One isoleucine stands out on this target because nearly everything around it is charged or polar. It sits near the C-terminal end of the chain, in a helical stretch crowded with glutamates and a lysine, and it offers a binder one of the few greasy footholds on the surface. The target is the ChlI/MoxR AAA lid domain-containing protein from Archaea, and the binder is a nanobody, a single antibody domain that makes contact through three loops, CDR1, CDR2 and CDR3. All the structures and outcomes here are model predictions, so real experiments might show different effects on binding.

Target sequence: MPLSEEHRKYALKLVSATRPKEGNIASQYLDYGASPRASIGLVLAAKARALIQGRNYVSQKDVEAMAYPVLRHRIILNFESERKGTSPDEVIEKIIGGV
Starting nanobody sequence: QVQLVESGGGLVQPGGRLRLSCAASGFDLDFYEFQWYRQSPGTERELVAAILWRLGKADYGDSVKGRFTISRDNAKTTVYLEMNSLKPEDTATYYCSAKRRGETYWGRGTQVTVSS

Here is the predicted structure of the unmutated complex.
């Protein structure tokens, strides 16, 4: 199943957005983001999702849906987020909404 | 793009209740964060409640926690604010907003007046 360069770049963009930088969403909630290698896992998971749904192509929604299981355990909440009970999934949601 | 129309405001006695609605229209609401804000004349806008559209995760300002509930209905593409135990200090114009990718859309607001 082919994956367009657009969706590969989108996966990289999402993974990069998990890494704290001044002024970005990640810096508000996370101490550490996912490593660049997580983008490989995200791409593979998106392809699997498309196949399971009977499609021969990957969509942006496949990448977004798989962001939660792929990134959930690869980001580390900062102290303030832990104290407030923020979940990793709600941070991933905000990151997807920001890119 | 998203368009927002609030409704459900009105005059109510202290201790009463109201339900505000924010009807949203637009392409794909996934990953939007919806918020209710309120503003009285001469004051800054105060965040009342927020909800992540897709996840349904709600958050509340301290002054309304335990009294107000934010929710959404996917089928009606509507966000609600259920307001209970209303106090005169809740009197304000209530605004719905929707935010994604740094863009924020605002409704025109609906007036809530709590007076004895």
């Amino acid at each position: 199943m082919p994956l367009s360069e657009e969706h590969r770049k989108y996966a990289l963009k999402l993974v990069s957005a998990t890494r704290p930088k001044e002024g970005n969403i990640a810096s508000q909630y996370l101490d550490y983001g996912a490593s660049p290698r997580a983008s490989i896992g995200l791409v593979l998971a998106a392809k699997a999702r498309a196949l399971i749904q009977g499609r021969n192509y990957v969509s942006q929604k496949d990448v977004e849906a798989m962001a939660y299981p792929v990134l959930r355990h690869r980001i580390i909440l900062n102290f303030e987020s832990e104290r407030k009970g923020t979940s990793p999934d709600e941070v991933i949601e905000k990151i997807i909404g920001g890119v | 793009q998203v368009q927002l129309v609030e409704s459900g405001g009105g005059l109510v006695q202290p201790g009463g209740r109201l339900r505000l609605s924010c009807a949203a229209s637009g392409f794909d609401l996934d990953f939007y964060e919806f918020q209710w804000y309120r503003q009285s004349p001469g004051t800054e806008r105060e965040l009342v409640a927020a909800i992540l559209w897709r996840l349904g995760k709600a958050d509340y300002g301290d002054s309304v926690k335990g009294r107000f509930t934010i929710s959404r209905d996917n089928a009606k593409t509507t966000v609600y604010l259920e307001m209970n135990s209303l106090k005169p200090e809740d009197t304000a114009t209530y605004y719905c907003s929707a935010k994604r990718r740094g863009e924020t859309y605002w409704g025109r607001g609906t007036q809530v007046t709590v007076s004895s």

Residues are numbered sequentially along each chain, so the nanobody numbers don't follow an antibody scheme. The isoleucine is the target's Ile96. In the starting model, the nanobody's Phe31, in CDR1, lies against it and against the target's Glu64 and Glu93. Around that contact, CDR1 places Asp28 and Asp30 by the target's Lys61 and Glu33 by its Lys94, all as salt bridges. CDR2 lies along the target's acidic Glu90 and Glu93, while CDR3 runs beside its Gly97 and Val99. Each mutant below is compared with the reference, meaning the best design so far.

The first mutant carries Phe31→Ile in CDR1, and it brings a large predicted loss. Phe31 touches the target's Glu64, Glu93 and Ile96 in the reference. With isoleucine there, the model no longer settles on a trustworthy placement, so no new contacts can be read. Isoleucine is greasy too but has no aromatic ring, which may be what this spot misses. The starting design remains the reference.

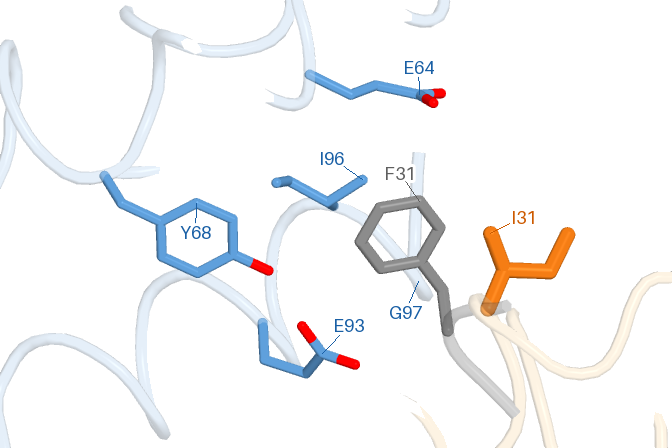
Phe31→Ile laid onto the reference pose, with the old side chain in gray, the new one in orange and the target's Glu64, Tyr68, Glu93, Ile96 and Gly97 in blue. In every panel, a dashed line is a polar contact in that particular model; some don't hold up in repeat predictions, and the text doesn't count them.

Next comes Arg100→Phe in CDR3, with no predicted change to speak of. Arg100 rests against the target's Gly97, and Phe100 does the same. Elsewhere, the neighboring Arg101 loses its side chain's hydrogen bond to the backbone of the target's Val99. Glycine has no side chain to reward either arginine's charge or phenylalanine's ring, which may be why the swap matters so little. The reference stays put.

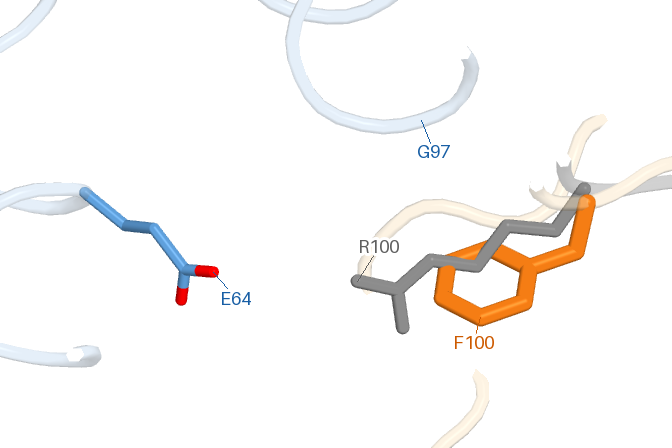
Arg100→Phe beside the target's Glu64 and Gly97.

The Glu33→Tyr mutant, back in CDR1, shows a clear predicted loss. Glu33 forms a salt bridge with the target's Lys94 in the reference. Tyrosine carries no negative charge to offer that lysine, a likely reason for the drop, and the mutant's binding pose is too uncertain to show what Tyr33 would touch instead. Glu33 is kept.

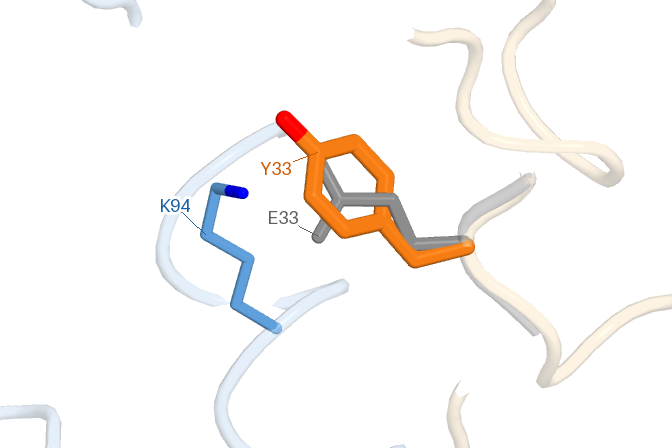
Glu33→Tyr laid onto the reference pose, near the target's Lys94.

Phe31→Tyr returns to the central CDR1 position, and the prediction is essentially level with the reference. Tyr31 keeps the contacts with the target's Glu64, Glu93 and Ile96 and adds one with its Tyr68. The nanobody's Arg100 also picks up a salt bridge with Glu64. Those additions bring no overall gain, and the contacts don't say why. One reading is that tyrosine's ring preserves most of what phenylalanine provides. Since the mutant is no better, Phe31 stays.

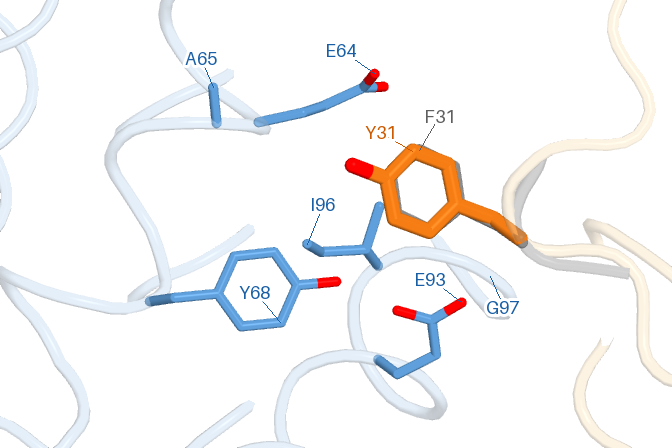
Phe31→Tyr with the target's Glu64, Ala65, Tyr68, Glu93, Ile96 and Gly97.

With Phe31→Leu, the predicted loss is large. The reference phenylalanine still covers the target's Glu64, Glu93 and Ile96, but the leucine mutant yields no pose that can be relied on. Leucine is nonpolar, as phenylalanine is, so greasiness alone doesn't seem to satisfy this position; the missing ring is again a plausible reason. The reference is unchanged.

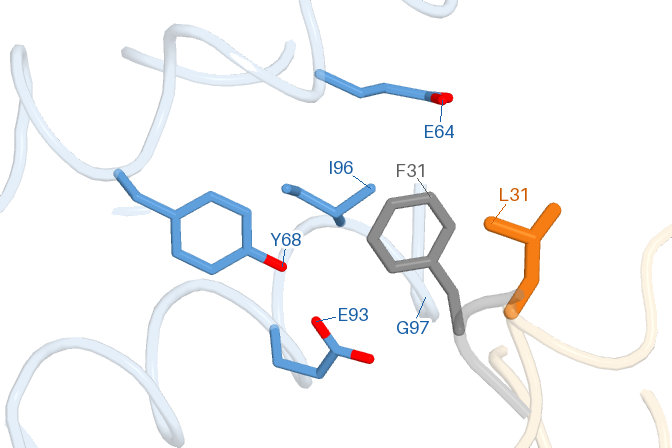
Phe31→Leu laid onto the reference pose, with the target's Glu64, Tyr68, Glu93, Ile96 and Gly97.

In CDR2, the Arg54→Gly mutant gives a clear predicted gain. Arg54 has plenty to lose: it hydrogen-bonds and packs against the target's Tyr68 and forms a salt bridge with its Glu93. Gly54 gives all that up, but its backbone makes a hydrogen bond to Glu93. The neighboring Leu55 gains a backbone hydrogen bond to Glu93 as well, along with a contact with Asp89. Perhaps a residue with no side chain lets this part of the loop settle closer to the target. Gly54 is carried forward in the new reference.

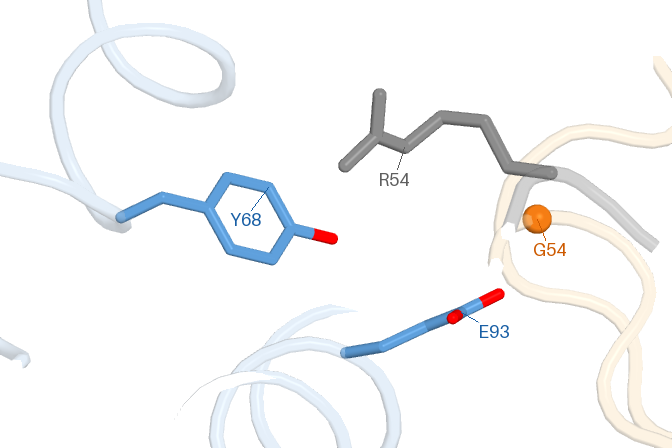
Arg54→Gly near the target's Tyr68 and Glu93.

Leu55→Arg, one residue along, comes with a large predicted loss. In the reference, Leu55 lies against the target's Asp89, Glu90 and Glu93, and its backbone hydrogen-bonds to Glu93. An arginine among three acidic residues looks attractive on paper, yet the model finds no dependable pose for it. Arginine is much larger than leucine and charged, so it may simply not fit where leucine does. Leu55 remains.

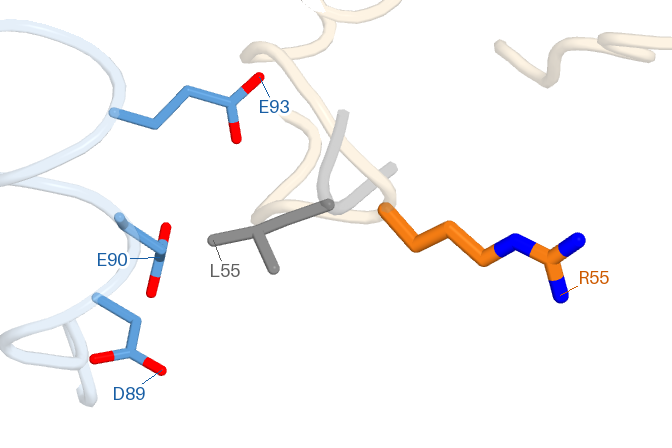
Leu55→Arg laid onto the reference pose, with the target's Asp89, Glu90 and Glu93.

For Asp28→Leu in CDR1, the model again predicts a large loss. Asp28 forms a salt bridge with the target's Lys61, a lysine that Asp30 also engages. Leucine has no charge to pair with it, and the mutant's placement on the target becomes unclear. The likely lesson is that Asp30 doesn't make up for losing Asp28. The reference keeps its aspartate.

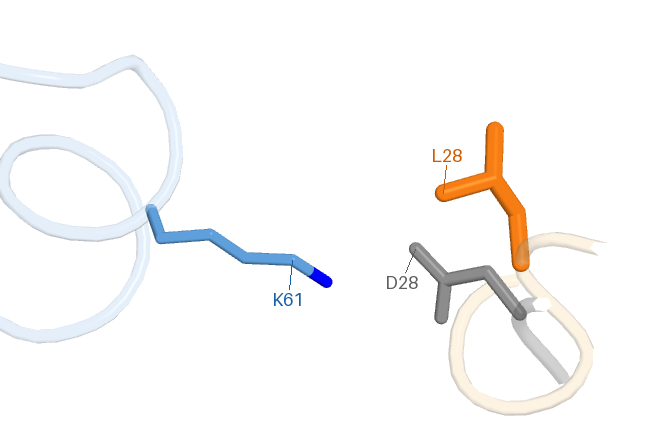
Asp28→Leu laid onto the reference pose, beside the target's Lys61.

Arg101→Ala, in CDR3, is a clear predicted gain. The arginine side chain hydrogen-bonds to the backbone of the target's Val99 and packs against that residue, and alanine loses both interactions. What survives is the backbone-to-backbone hydrogen bond with the target's Gly97. The contact changes alone point the other way, so they don't explain the gain; a small side chain may simply be easier to accommodate here. Ala101 joins Gly54 in the reference.

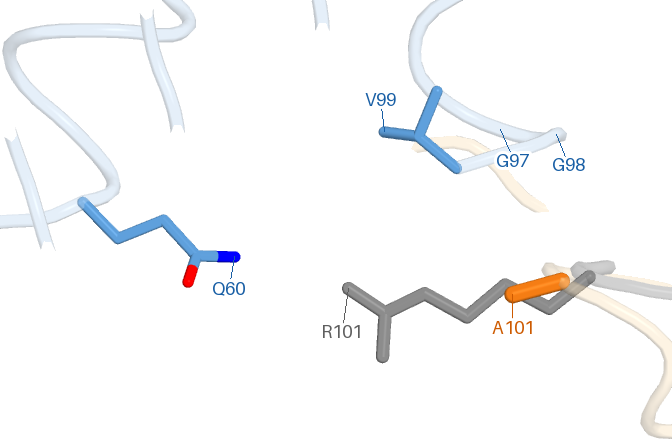
Arg101→Ala with the target's Gln60, Gly97, Gly98 and Val99.

Phe31→Leu is now tried again in the improved background, and the predicted loss is as severe as before. In this reference, Phe31 touches the target's Glu64, Tyr68 and Ile96. The leucine mutant still gives no convincing pose, so the earlier result wasn't peculiar to the starting design. The absence of a ring remains a fitting explanation. Phe31 stays in place.

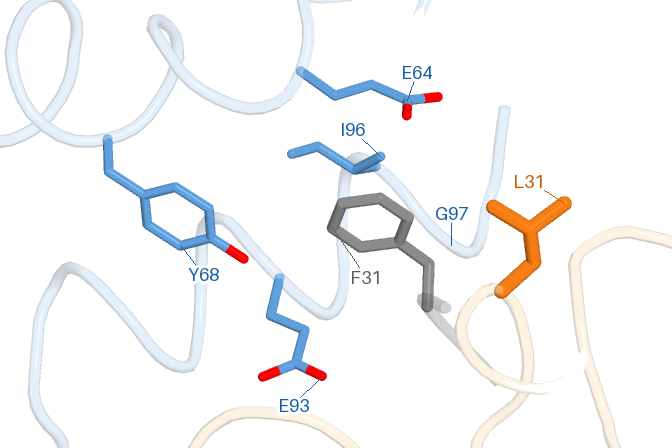
Phe31→Leu laid onto the updated reference pose, with the target's Glu64, Tyr68, Glu93, Ile96 and Gly97.

The Ala101→Thr mutant probes the new alanine and takes a large predicted loss. Thr101 keeps the backbone hydrogen bond with the target's Gly97 and even gains a contact with its Gly98. Meanwhile, the nanobody's Arg100 loses its salt bridge with the target's Glu64. Threonine is bulkier than alanine, and that extra size may disturb its neighbor. Ala101 is retained.

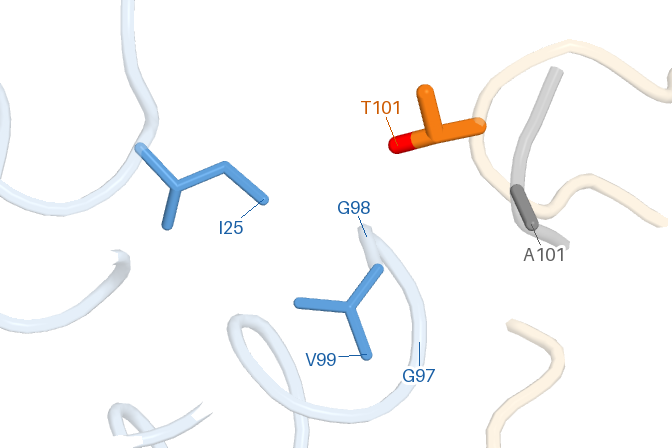
Ala101→Thr with the target's Ile25, Gly97, Gly98 and Val99.

Lys57→His, in CDR2, produces a clear predicted gain. Lys57 both packs against the target's Glu90 and forms a salt bridge with it. His57 keeps the packing but not the salt bridge, and Leu52 loses its own contact with Glu90. On contacts alone this looks like a step back, so the reason isn't plain. It may be that histidine's flat ring covers the surface better than lysine's long, flexible chain. His57 enters the reference.

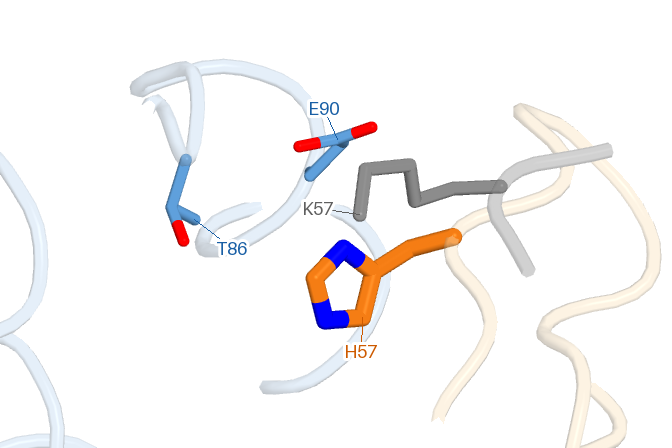
Lys57→His near the target's Thr86 and Glu90.

Another CDR2 swap, Leu52→Met, also earns a clear predicted gain. Leu52 packs against the target's Glu93 and Lys94, and Met52 touches the same two residues. The visible difference lies next door, where His57 gains a contact with the target's Tyr29. Methionine is nonpolar like leucine but more flexible, which may help the loop adjust. The reference now holds Gly54, Ala101, His57 and Met52.

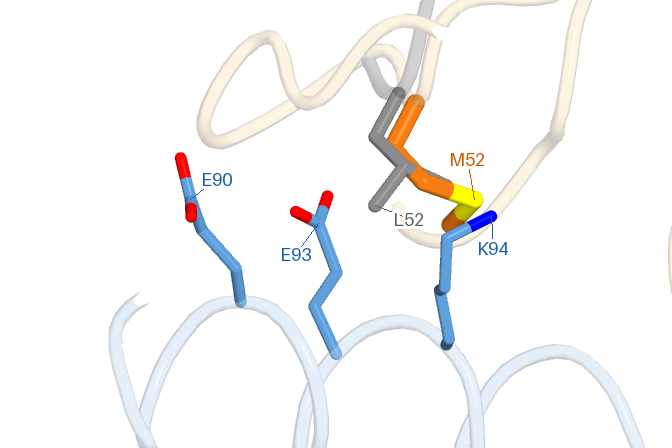
Leu52→Met with the target's Glu90, Glu93 and Lys94.

Met52→Asp tests the same position with a charge, and the predicted loss is large. Met52's packing against the target's Glu93 and Lys94 can't be traced in the mutant, whose pose is not reliable. Aspartate could in principle attract Lys94, but it would also bring a negative charge up to Glu93, and that repulsion may dominate. Methionine is kept.

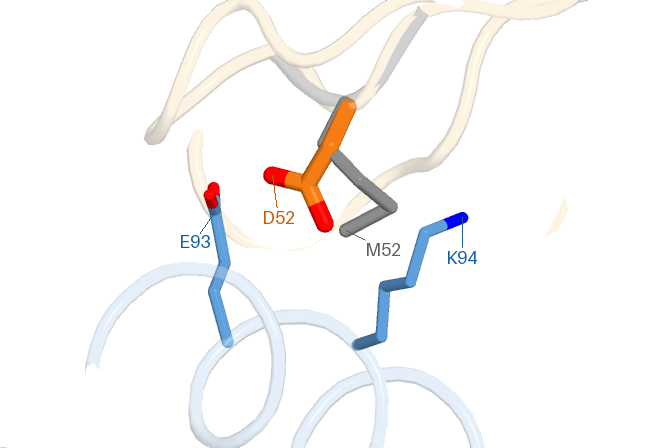
Met52→Asp laid onto the reference pose, near the target's Glu93 and Lys94.

Phe31→Tyr gets a second look in the current reference, and this time it brings a large predicted loss. Phe31 is in contact with the target's Glu64, Glu93 and Ile96, as it was at the start. The same swap was neutral in the starting design, whereas here the model can't place the mutant with confidence. Tyrosine's added hydroxyl may be less welcome in the changed surroundings, though the contacts don't show why. Phe31 holds its place.

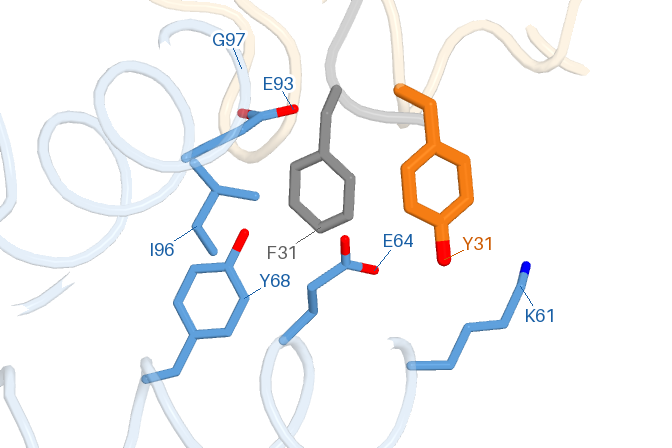
Phe31→Tyr laid onto the current reference pose, with the target's Lys61, Glu64, Tyr68, Glu93, Ile96 and Gly97.

Phe31→Gly removes the side chain altogether, and a large predicted loss follows. Everything Phe31's side chain offers the target's Glu64, Glu93 and Ile96 goes with it, and no firm pose remains. Glycine helps at position 54, but here it leaves nothing to cover the isoleucine, a likely cause of the drop. The reference doesn't change.

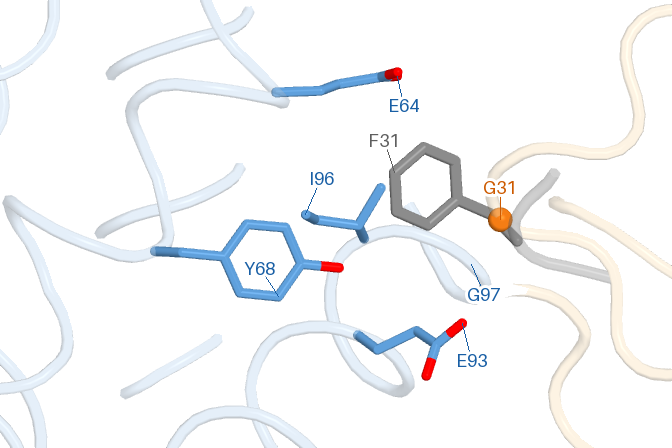
Phe31→Gly with the target's Glu64, Tyr68, Glu93, Ile96 and Gly97.

Phe31→Val puts a small greasy side chain at the same spot, and the result is another large predicted loss. The reference contacts with the target's Glu64, Glu93 and Ile96 are again replaced by an uncertain pose. Valine is both smaller than phenylalanine and without a ring, so it probably can't fill the same role. Phe31 stays.

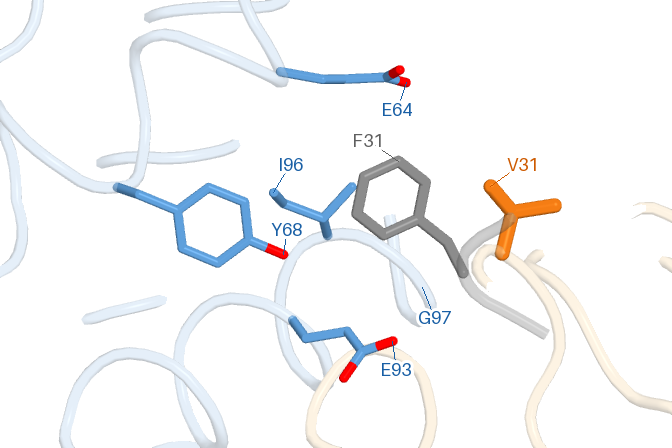
Phe31→Val laid onto the reference pose, with the target's Glu64, Tyr68, Glu93, Ile96 and Gly97.

The best design overall is therefore the one that gained Met52, with four swaps from the start: Arg54→Gly, Arg101→Ala, Lys57→His and Leu52→Met. Together they amount to a large predicted gain over the starting nanobody, and the model is confident of the interface.

Final nanobody sequence: QVQLVESGGGLVQPGGRLRLSCAASGFDLDFYEFQWYRQSPGTERELVAAIMWGLGHADYGDSVKGRFTISRDNAKTTVYLEMNSLKPEDTATYYCSAKRAGETYWGRGTQVTVSS

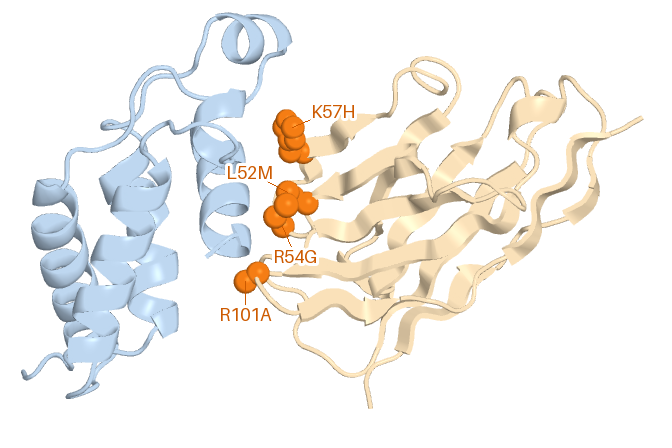
The whole final complex, with the target in pale blue, the nanobody in pale orange and the four changed side chains as orange spheres.

What this target wants, as far as the predictions go, is an aromatic anchor framed by well-placed charges. They favor phenylalanine at position 31, against the target's Glu64, Glu93 and Ile96. Isoleucine, leucine, valine and glycine all fare badly there, and tyrosine is tolerated only in the starting design. Around that anchor, the predictions favor acidic side chains facing the target's lysines: Asp28 toward Lys61 and Glu33 toward Lys94, where uncharged replacements lose out. Asp30 also pairs with Lys61, but it was never varied.

In CDR2, they favor glycine at 54, a nonpolar residue at 55 and 52, and histidine rather than lysine at 57. Arginine at 55 and aspartate at 52 are best avoided, so acidic neighbors on the target don't automatically call for a positive charge, and a nearby lysine doesn't guarantee a place for a negative one. In CDR3, a small alanine at 101 is preferred to arginine or threonine, with the backbone hydrogen bond to Gly97 kept throughout. Position 100 is less clear: phenylalanine matched arginine at the start, but the final model has Arg100 in a salt bridge with Glu64, and the swap wasn't repeated there. The broader point is that three of the four favorable swaps gave up visible contacts, so counting interactions would have been a poor guide to the predicted gains.